The target is a tetratricopeptide repeat protein from an unclassified Limnospira.

Target sequence: DIQRNRGNWEEAERLYQQCLAIETELGDRAGMATSWGVLGDIQRNRGNWEEAERLYQQSLALRTELGDRSGMATSWGQLGDIQRNRGNWDEAERLYQQCLAIETELGDRSGMATSWGVLGDIQRNRGNWEEAERLYQQCLAIETELGDRS

Starting minibinder sequence: SKEEMEKVFESLPEDAKKKVSEVGLDFDEDGLRKVNRLIKDVSDPELKEALESFKPALIEYIVENQ

Co-folded model of the target and the binder:
């Protein structure tokens, strides 16, 4: 299971590295940013948090240069997840607040719900139970709204 | 499986399905290279996004069928 999944991660990584190579050759900078983000996800799932962070930072830098606001929010959330894994709650909160700000600007309700839920988790881990409850209520309100549209 | 991959292909917008069919894409590494080049060649952002969404499914298929 875990060993089989690790073999699948290695092969997926190889294929995404081929994508990145072609995107680089062709000057497809938007594709490169996406490929770095996915490679970061693969490294995170393999437990390689330092490498995942490096890849997410490369993706964020390129998305910032391209003006890709939605992609920047994704990258900040991914970096926030790394800090959560490390227990760096102050930094994780800062990153997810940046993520939420952009999601709010773009009207990305699903992203906002996720970000509020994560911010709630961060406050819970810091012992701030009342703040966590407030954030979870925001998340629940949007999730109810999205589920009712079905 | 191949059936799952064909379902993903059929779920693409018609413009994306047409572009993929025109290049004669197989579900293998050569097809992955064709998708990457096709993404660069199209100018329609919506079509680019559809083709980008196809890549993860194709990669998953290739991994599972090695």
């Amino acid at each position: 299971d875990i060993q089989r999944n690790r073999g699948n991660w290695e092969e997926a990584e190889r294929l995404y590295q081929q994508c990145l190579a072609i995107e680089t050759e062709l000057g497809d900078r938007a594709g490169m940013a996406t490929s770095w983000g996915v490679l970061g996800d693969i490294q995170r799932n393999r437990g390689n948090w330092e490498e995942a962070e490096r890849l997410y930072q490369q993706s964020l830098a390129l998305r910032t240069e391209l003006g890709d606001r939605s992609g920047m929010a994704t990258s900040w959330g991914q970096l926030g997840d790394i800090q959560r894994n490390r227990g760096n709650w102050d930094e994780a909160e800062r990153l997810y607040q940046q993520c939420l700000a952009i999601e709010t600007e773009l009207g990305d309700r699903s992203g906002m719900a996720t970000s509020w839920g994560v911010l709630g988790d961060i406050q819970r881990n810091r012992g701030n139970w009342e703040e966590a409850e407030r954030l979870y209520q925001q998340c629940l309100a949007i999730e109810t709204e999205l589920g009712d549209r079905s | 499986s191949k059936e799952e991959m064909e379902k993903v292909f059929e779920s693409l917008p018609e413009d994306a399905k047409k572009k993929v069919s025109e290049v004669g894409l197989d579900f293998d590494e050569d097809g992955l290279r064709k998708v990457n080049r096709l993404i660069k060649d199209v100018s329609d952002p919506e079509l680019k996004e559809a083709l980008e969404s196809f890549k993860p499914a194709l990669i998953e298929y290739i991994v599972e069928n090695q």

Nothing was measured experimentally; the structures and binding effects are all computational predictions.

## Candidate 1: E52R/I59V

Following E52R/I59V, the complex showed improved predicted binding. On binder helix 4, E52 had sat close to the target's acidic E23 and D28. Arginine instead formed a salt bridge with D28 and touched target A30. The smaller V59 kept its hold on target L15 and Y16 and added A12. Relief of charge repulsion is a plausible explanation, although neither replacement was tested alone. This candidate became the parent sequence.

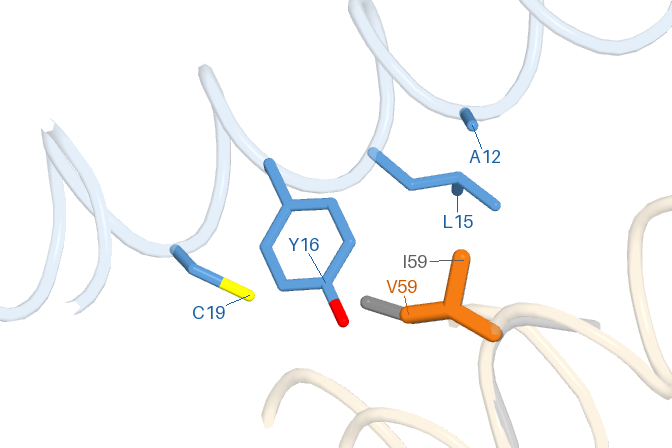
I59V beside target A12, L15, Y16 and C19, with the old side chain gray, the new one orange and target residues blue. Throughout, dashed lines are the polar contacts of just the one model drawn; the text goes by what most predictions agree on, which may be fewer bonds.

## Candidate 2: R33S/K40L/K55R

R33S/K40L/K55R, applied to the parent sequence, yielded a far looser binder in the prediction. On binder helix 3, serine gave up R33's packing against target I22, while leucine gained packing but lost K40's hydrogen bond to the backbone of target L26. R55 preserved the lysine's contacts. The binder shifted, perhaps because helix 3 was less well anchored, and the parent sequence was retained.

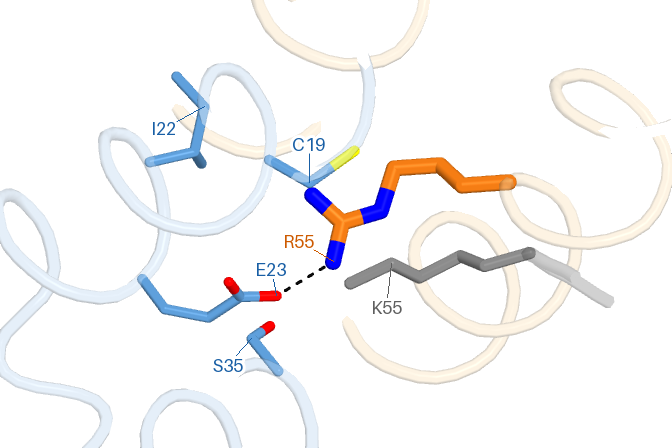
K55R beside target C19, I22, E23 and S35.

## Candidate 3: P56F

Introduced into helix 4, P56F was an improvement for predicted binding. Proline had only grazed target Y16, whereas phenylalanine lay against both Y16 and V38. Covering this hydrophobic patch apparently outweighed the loss of binder R52's salt bridge to target D28. F56 was carried forward.

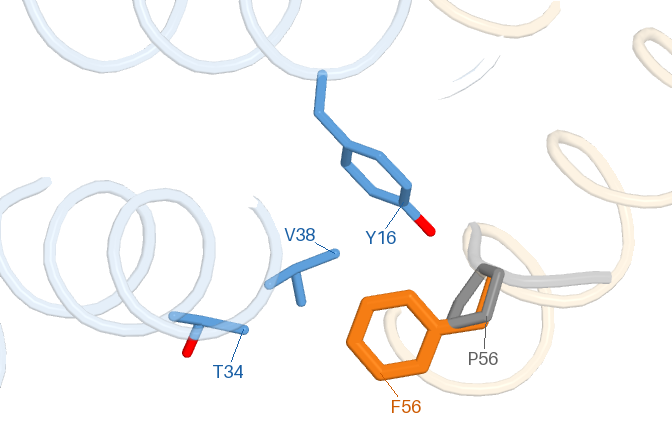
P56F with target Y16, T34 and V38.

## Candidate 4: E29Y/R33L

Following E29Y/R33L, modelled binding was severely impaired. Binder E29 had formed a salt bridge with target R14 and touched L15, while binder R33 had rested on target I22. The candidate could not be placed reliably, so its contacts are unknown. Removing the salt bridge may have contributed, but the replacements cannot be judged separately. Both were dropped.

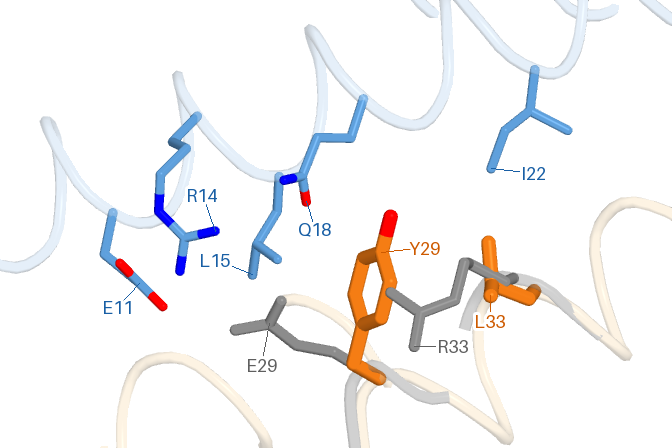
E29Y/R33L with target E11, R14, L15, Q18 and I22.

## Candidate 5: R33N/N36V/I62L

R33N/N36V/I62L yielded a binder predicted to be tighter than the parent sequence. N33 stayed against target I22 and added a hydrogen bond to Q18. V36 put a nonpolar side chain on target C19 and I22, probably a better match than the asparagine amide, and also reached E23. L62 met target L15 much as isoleucine had. The credit belongs to the set, which entered the parent sequence together.

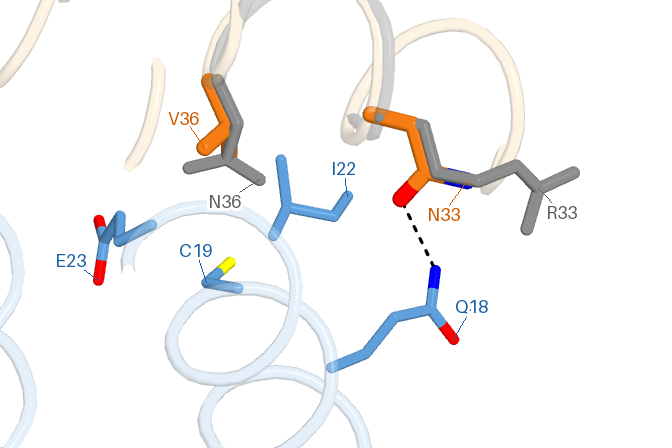
N36V and R33N beside target Q18, C19, I22 and E23.

## Candidate 6: Q66R

Introduced at the binder's C terminus, Q66R was a neutral change for computed binding. Glutamine had hydrogen-bonded to target N8 and leaned on E11. Arginine traded that hydrogen bond for a salt bridge with E11, apparently an even exchange, and Q66 stayed.

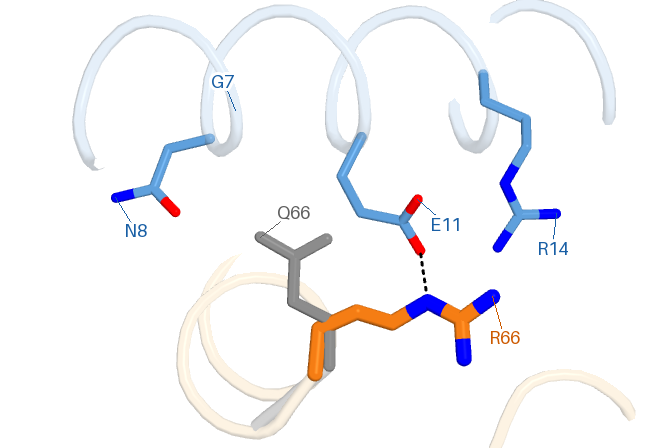
Q66R near target G7, N8, E11 and R14.

## Candidate 7: L32A/L62M/Q66L

After L32A/L62M/Q66L, the complex showed greatly impaired predicted binding. Binder L32 had covered target L15 and C19, but alanine made no consistent contact. M62 still reached target L15, and L66 touched target N8 and E11 without the glutamine's hydrogen bond. Lost hydrophobic packing at position 32 is the likeliest cause, though it was not isolated. None of these replacements was kept.

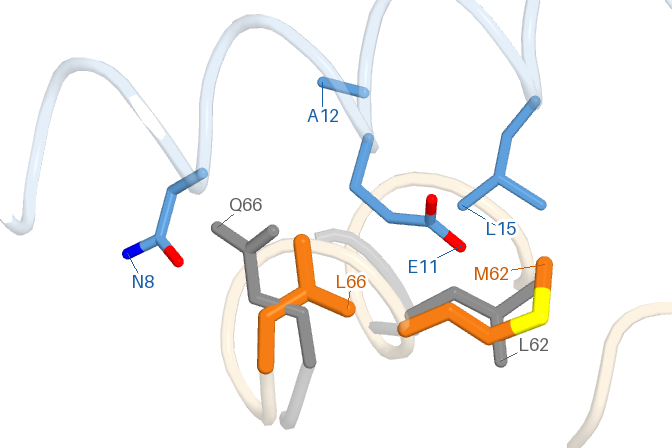
Q66L and L62M near target N8, E11, A12 and L15, with the old binder superimposed on the new pose.

## Candidate 8: V36K/Q66T

V36K/Q66T, applied to the same parent sequence, gave a much looser modelled complex. Valine had fitted against target C19, I22 and E23; lysine kept only C19. The short T66 scarcely reached target N8 and E11, and binder L32 came away from target L15 and C19. A long, charged side chain at position 36 may have disturbed the neighbouring hydrophobic packing. The candidate was set aside.

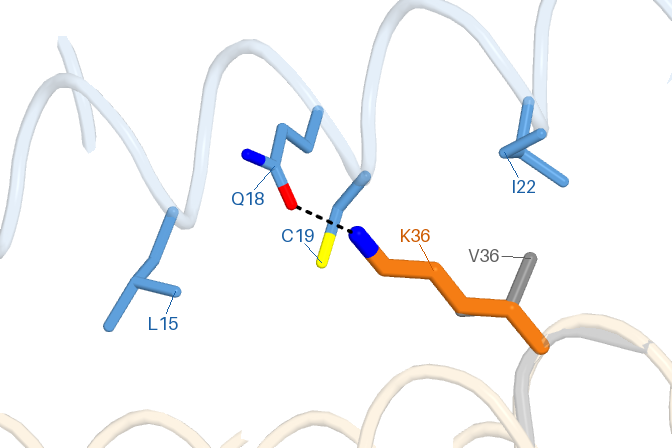
V36K near target L15, Q18, C19 and I22, with the old binder superimposed on the new pose.

## Candidate 9: L32F/F56P

Introduced together, L32F/F56P was a setback for predicted binding. F32 retained the leucine's contacts with target L15 and C19. Binder F56, however, had been covering target Y16, T34 and V38, and proline merely brushed Y16. Since P56F alone had helped, its reversal probably explains the decline. The parent sequence stood.

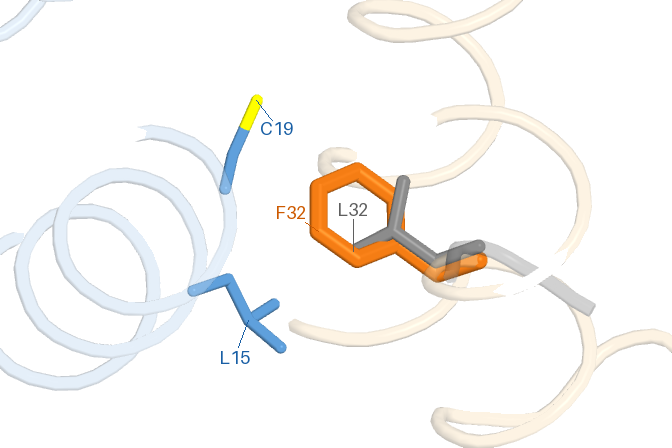
L32F beside target L15 and C19.

## Candidate 10: L32M

Following L32M, computed binding was essentially unchanged. Methionine covered target L15 and C19 as leucine had and extended to Q18, while the hydrogen bonds from binder N33 and Q66 were lost. Position 32 therefore seemed to tolerate another hydrophobic side chain of similar size. Leucine was retained.

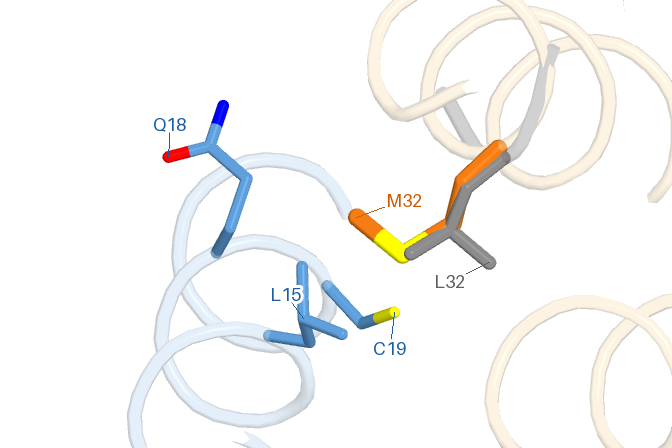
L32M with target L15, Q18 and C19.

## Candidate 11: L62W/Q66K

L62W/Q66K yielded a binder expected to hold the target more loosely. Tryptophan kept the leucine's contact with target L15 and added a hydrogen bond to E11. Lysine still touched target E11 but lost the glutamine's bond to N8. These contacts do not readily explain the decline, and neither replacement was adopted.

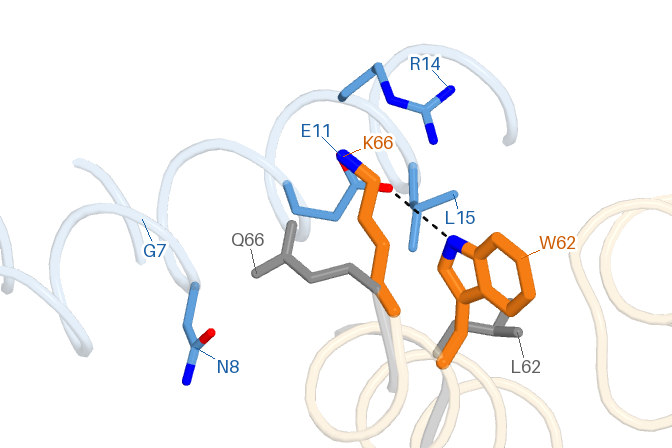
Q66K and L62W near target G7, N8, E11, R14 and L15.

## Candidate 12: V36Y/V63E

Introduced into the parent sequence, V36Y/V63E was a major setback for modelled binding. Y36 kept the valine's partners and hydrogen-bonded to target E23. E63 bonded to target Y16 and stayed on A12 but left N8 and E11. The binder moved, and its L32 lost target L15 and C19. The new hydrogen bonds apparently could not repay the packing disrupted by larger, more polar side chains, and both valines stayed.

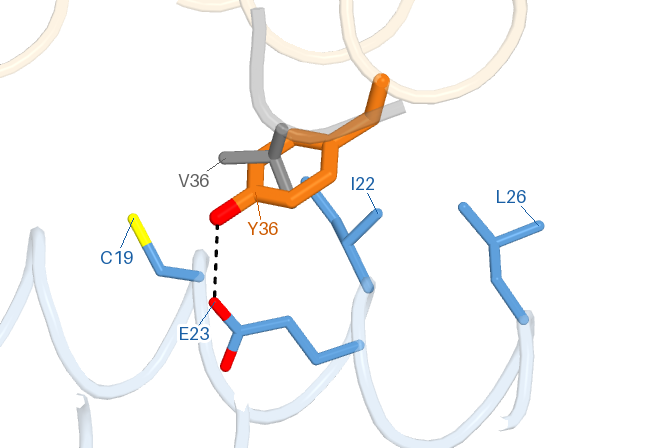
V36Y beside target C19, I22, E23 and L26.

## Candidate 13: L32I/F56E

With L32I/F56E, the complex showed impaired predicted binding. Isoleucine, branching closer to the backbone than leucine, held target L15 but missed C19. Glutamate hardly met target Y16 and abandoned T34 and V38, consistent with that patch preferring a large nonpolar partner. Either loss could have mattered, and the candidate was discarded.

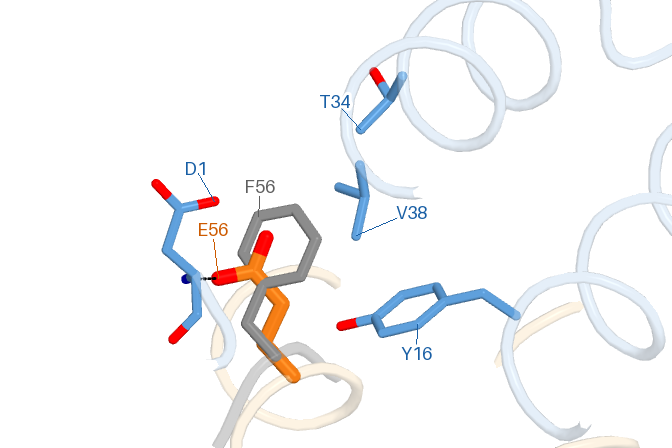
F56E with target D1, Y16, T34 and V38.

## Candidate 14: N33Q

N33Q yielded a binder predicted to be about equivalent to the parent sequence. The longer amide remained against target I22 but no longer hydrogen-bonded to Q18, suggesting that this bond contributed little by itself. N33 was kept.

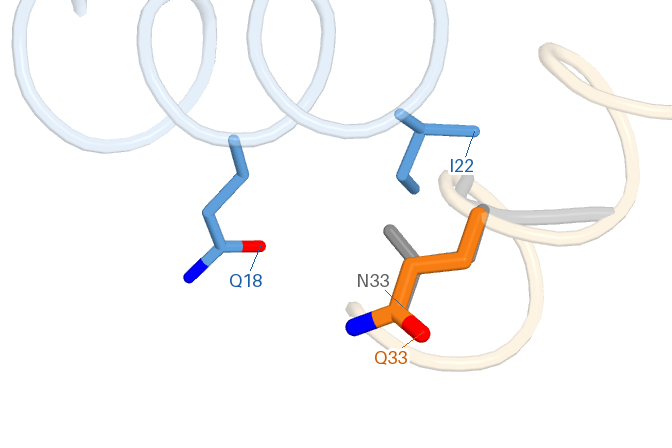
N33Q beside target Q18 and I22.

## Candidate 15: V59A/V63A/Q66R

Introduced into this binder, V59A/V63A/Q66R was a large setback for computed binding. A59 lost target L15, A63 lost target N8, and the unchanged binder L62 also came off L15. R66 formed a salt bridge with target E11 but approached the positive R14. Because Q66R alone had been neutral, the thinner packing from the alanines is the more likely cause. The parent sequence was left unchanged.

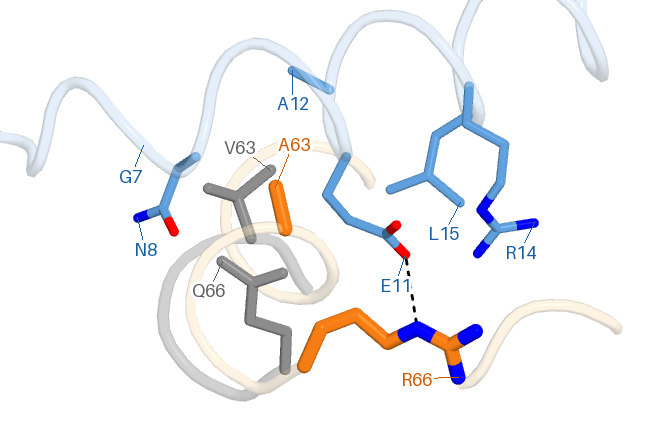
V63A and Q66R near target G7, N8, E11, A12, R14 and L15.

## Candidate 16: L32Q/N33W

Following L32Q/N33W, predicted binding deteriorated sharply. Binder L32 had rested on target L15 and C19, and binder N33 had engaged target Q18 and I22. No dependable arrangement emerged for the new complex, so a polar mismatch at position 32 and crowding at 33 remain conjectures. Neither replacement was carried forward.

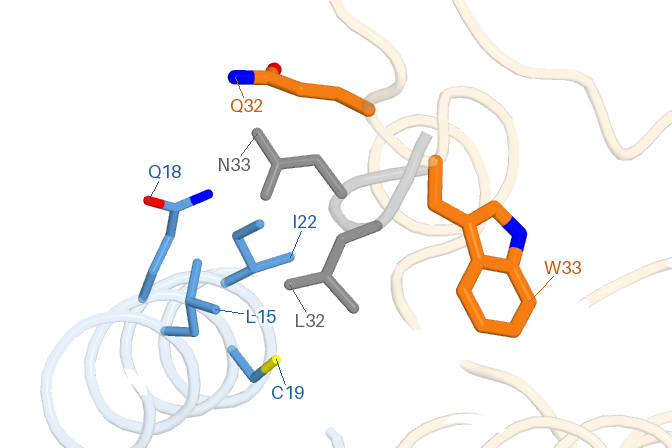
N33W and L32Q near target L15, Q18, C19 and I22, with the candidate superimposed on the earlier design's pose.

## The best design

Candidate 5 was the best overall, carrying R33N/N36V/E52R/P56F/I59V/I62L relative to the start. It was predicted to bind far better than the starting design, with a confidently modelled interface.

Final sequence: SKEEMEKVFESLPEDAKKKVSEVGLDFDEDGLNKVVRLIKDVSDPELKEALRSFKFALVEYLVENQ

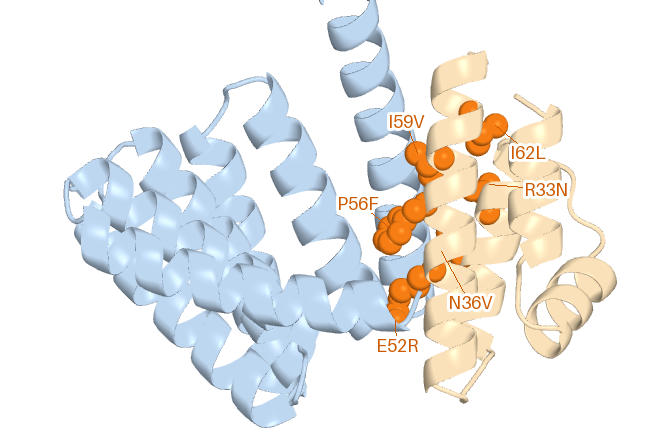
The whole final complex, with the target pale blue, the binder pale orange and side chains that differ from the start as orange spheres.

## What this target wants from a binder

The predictions favored nonpolar coverage of target L15, Y16, C19 and I22 by binder helices 3 and 4. On helix 3, that meant leucine or methionine at position 32 and a compact valine at 36. On helix 4, it meant valines at 59 and 63, leucine at 62, and phenylalanine at 56 reaching across target Y16, T34 and V38. P56F was the only gain traced to a single replacement.

Around this centre, the favored design matched the target's charges: binder E29 paired with target R14, binder R37 with target E25, and binder K55 with target E23. Binder K40 lay against target L26 and D28. Binder R52 made no steady contact in the end, so any benefit may have come from removing an acid near an acidic surface. Individual hydrogen bonds seemed more negotiable, with asparagine or glutamine serving at binder position 33 and glutamine or arginine at 66.

The predictions disfavored candidates with alanine at binder position 32, 59 or 63, glutamine at 32, lysine or tyrosine at 36, proline at 56, glutamate at 56 or 63, or tryptophan at 33 or 62. Most of these came in combinations, so individual blame is uncertain. Taken together, the models favored preserving close hydrophobic packing over adding polar contacts at its expense.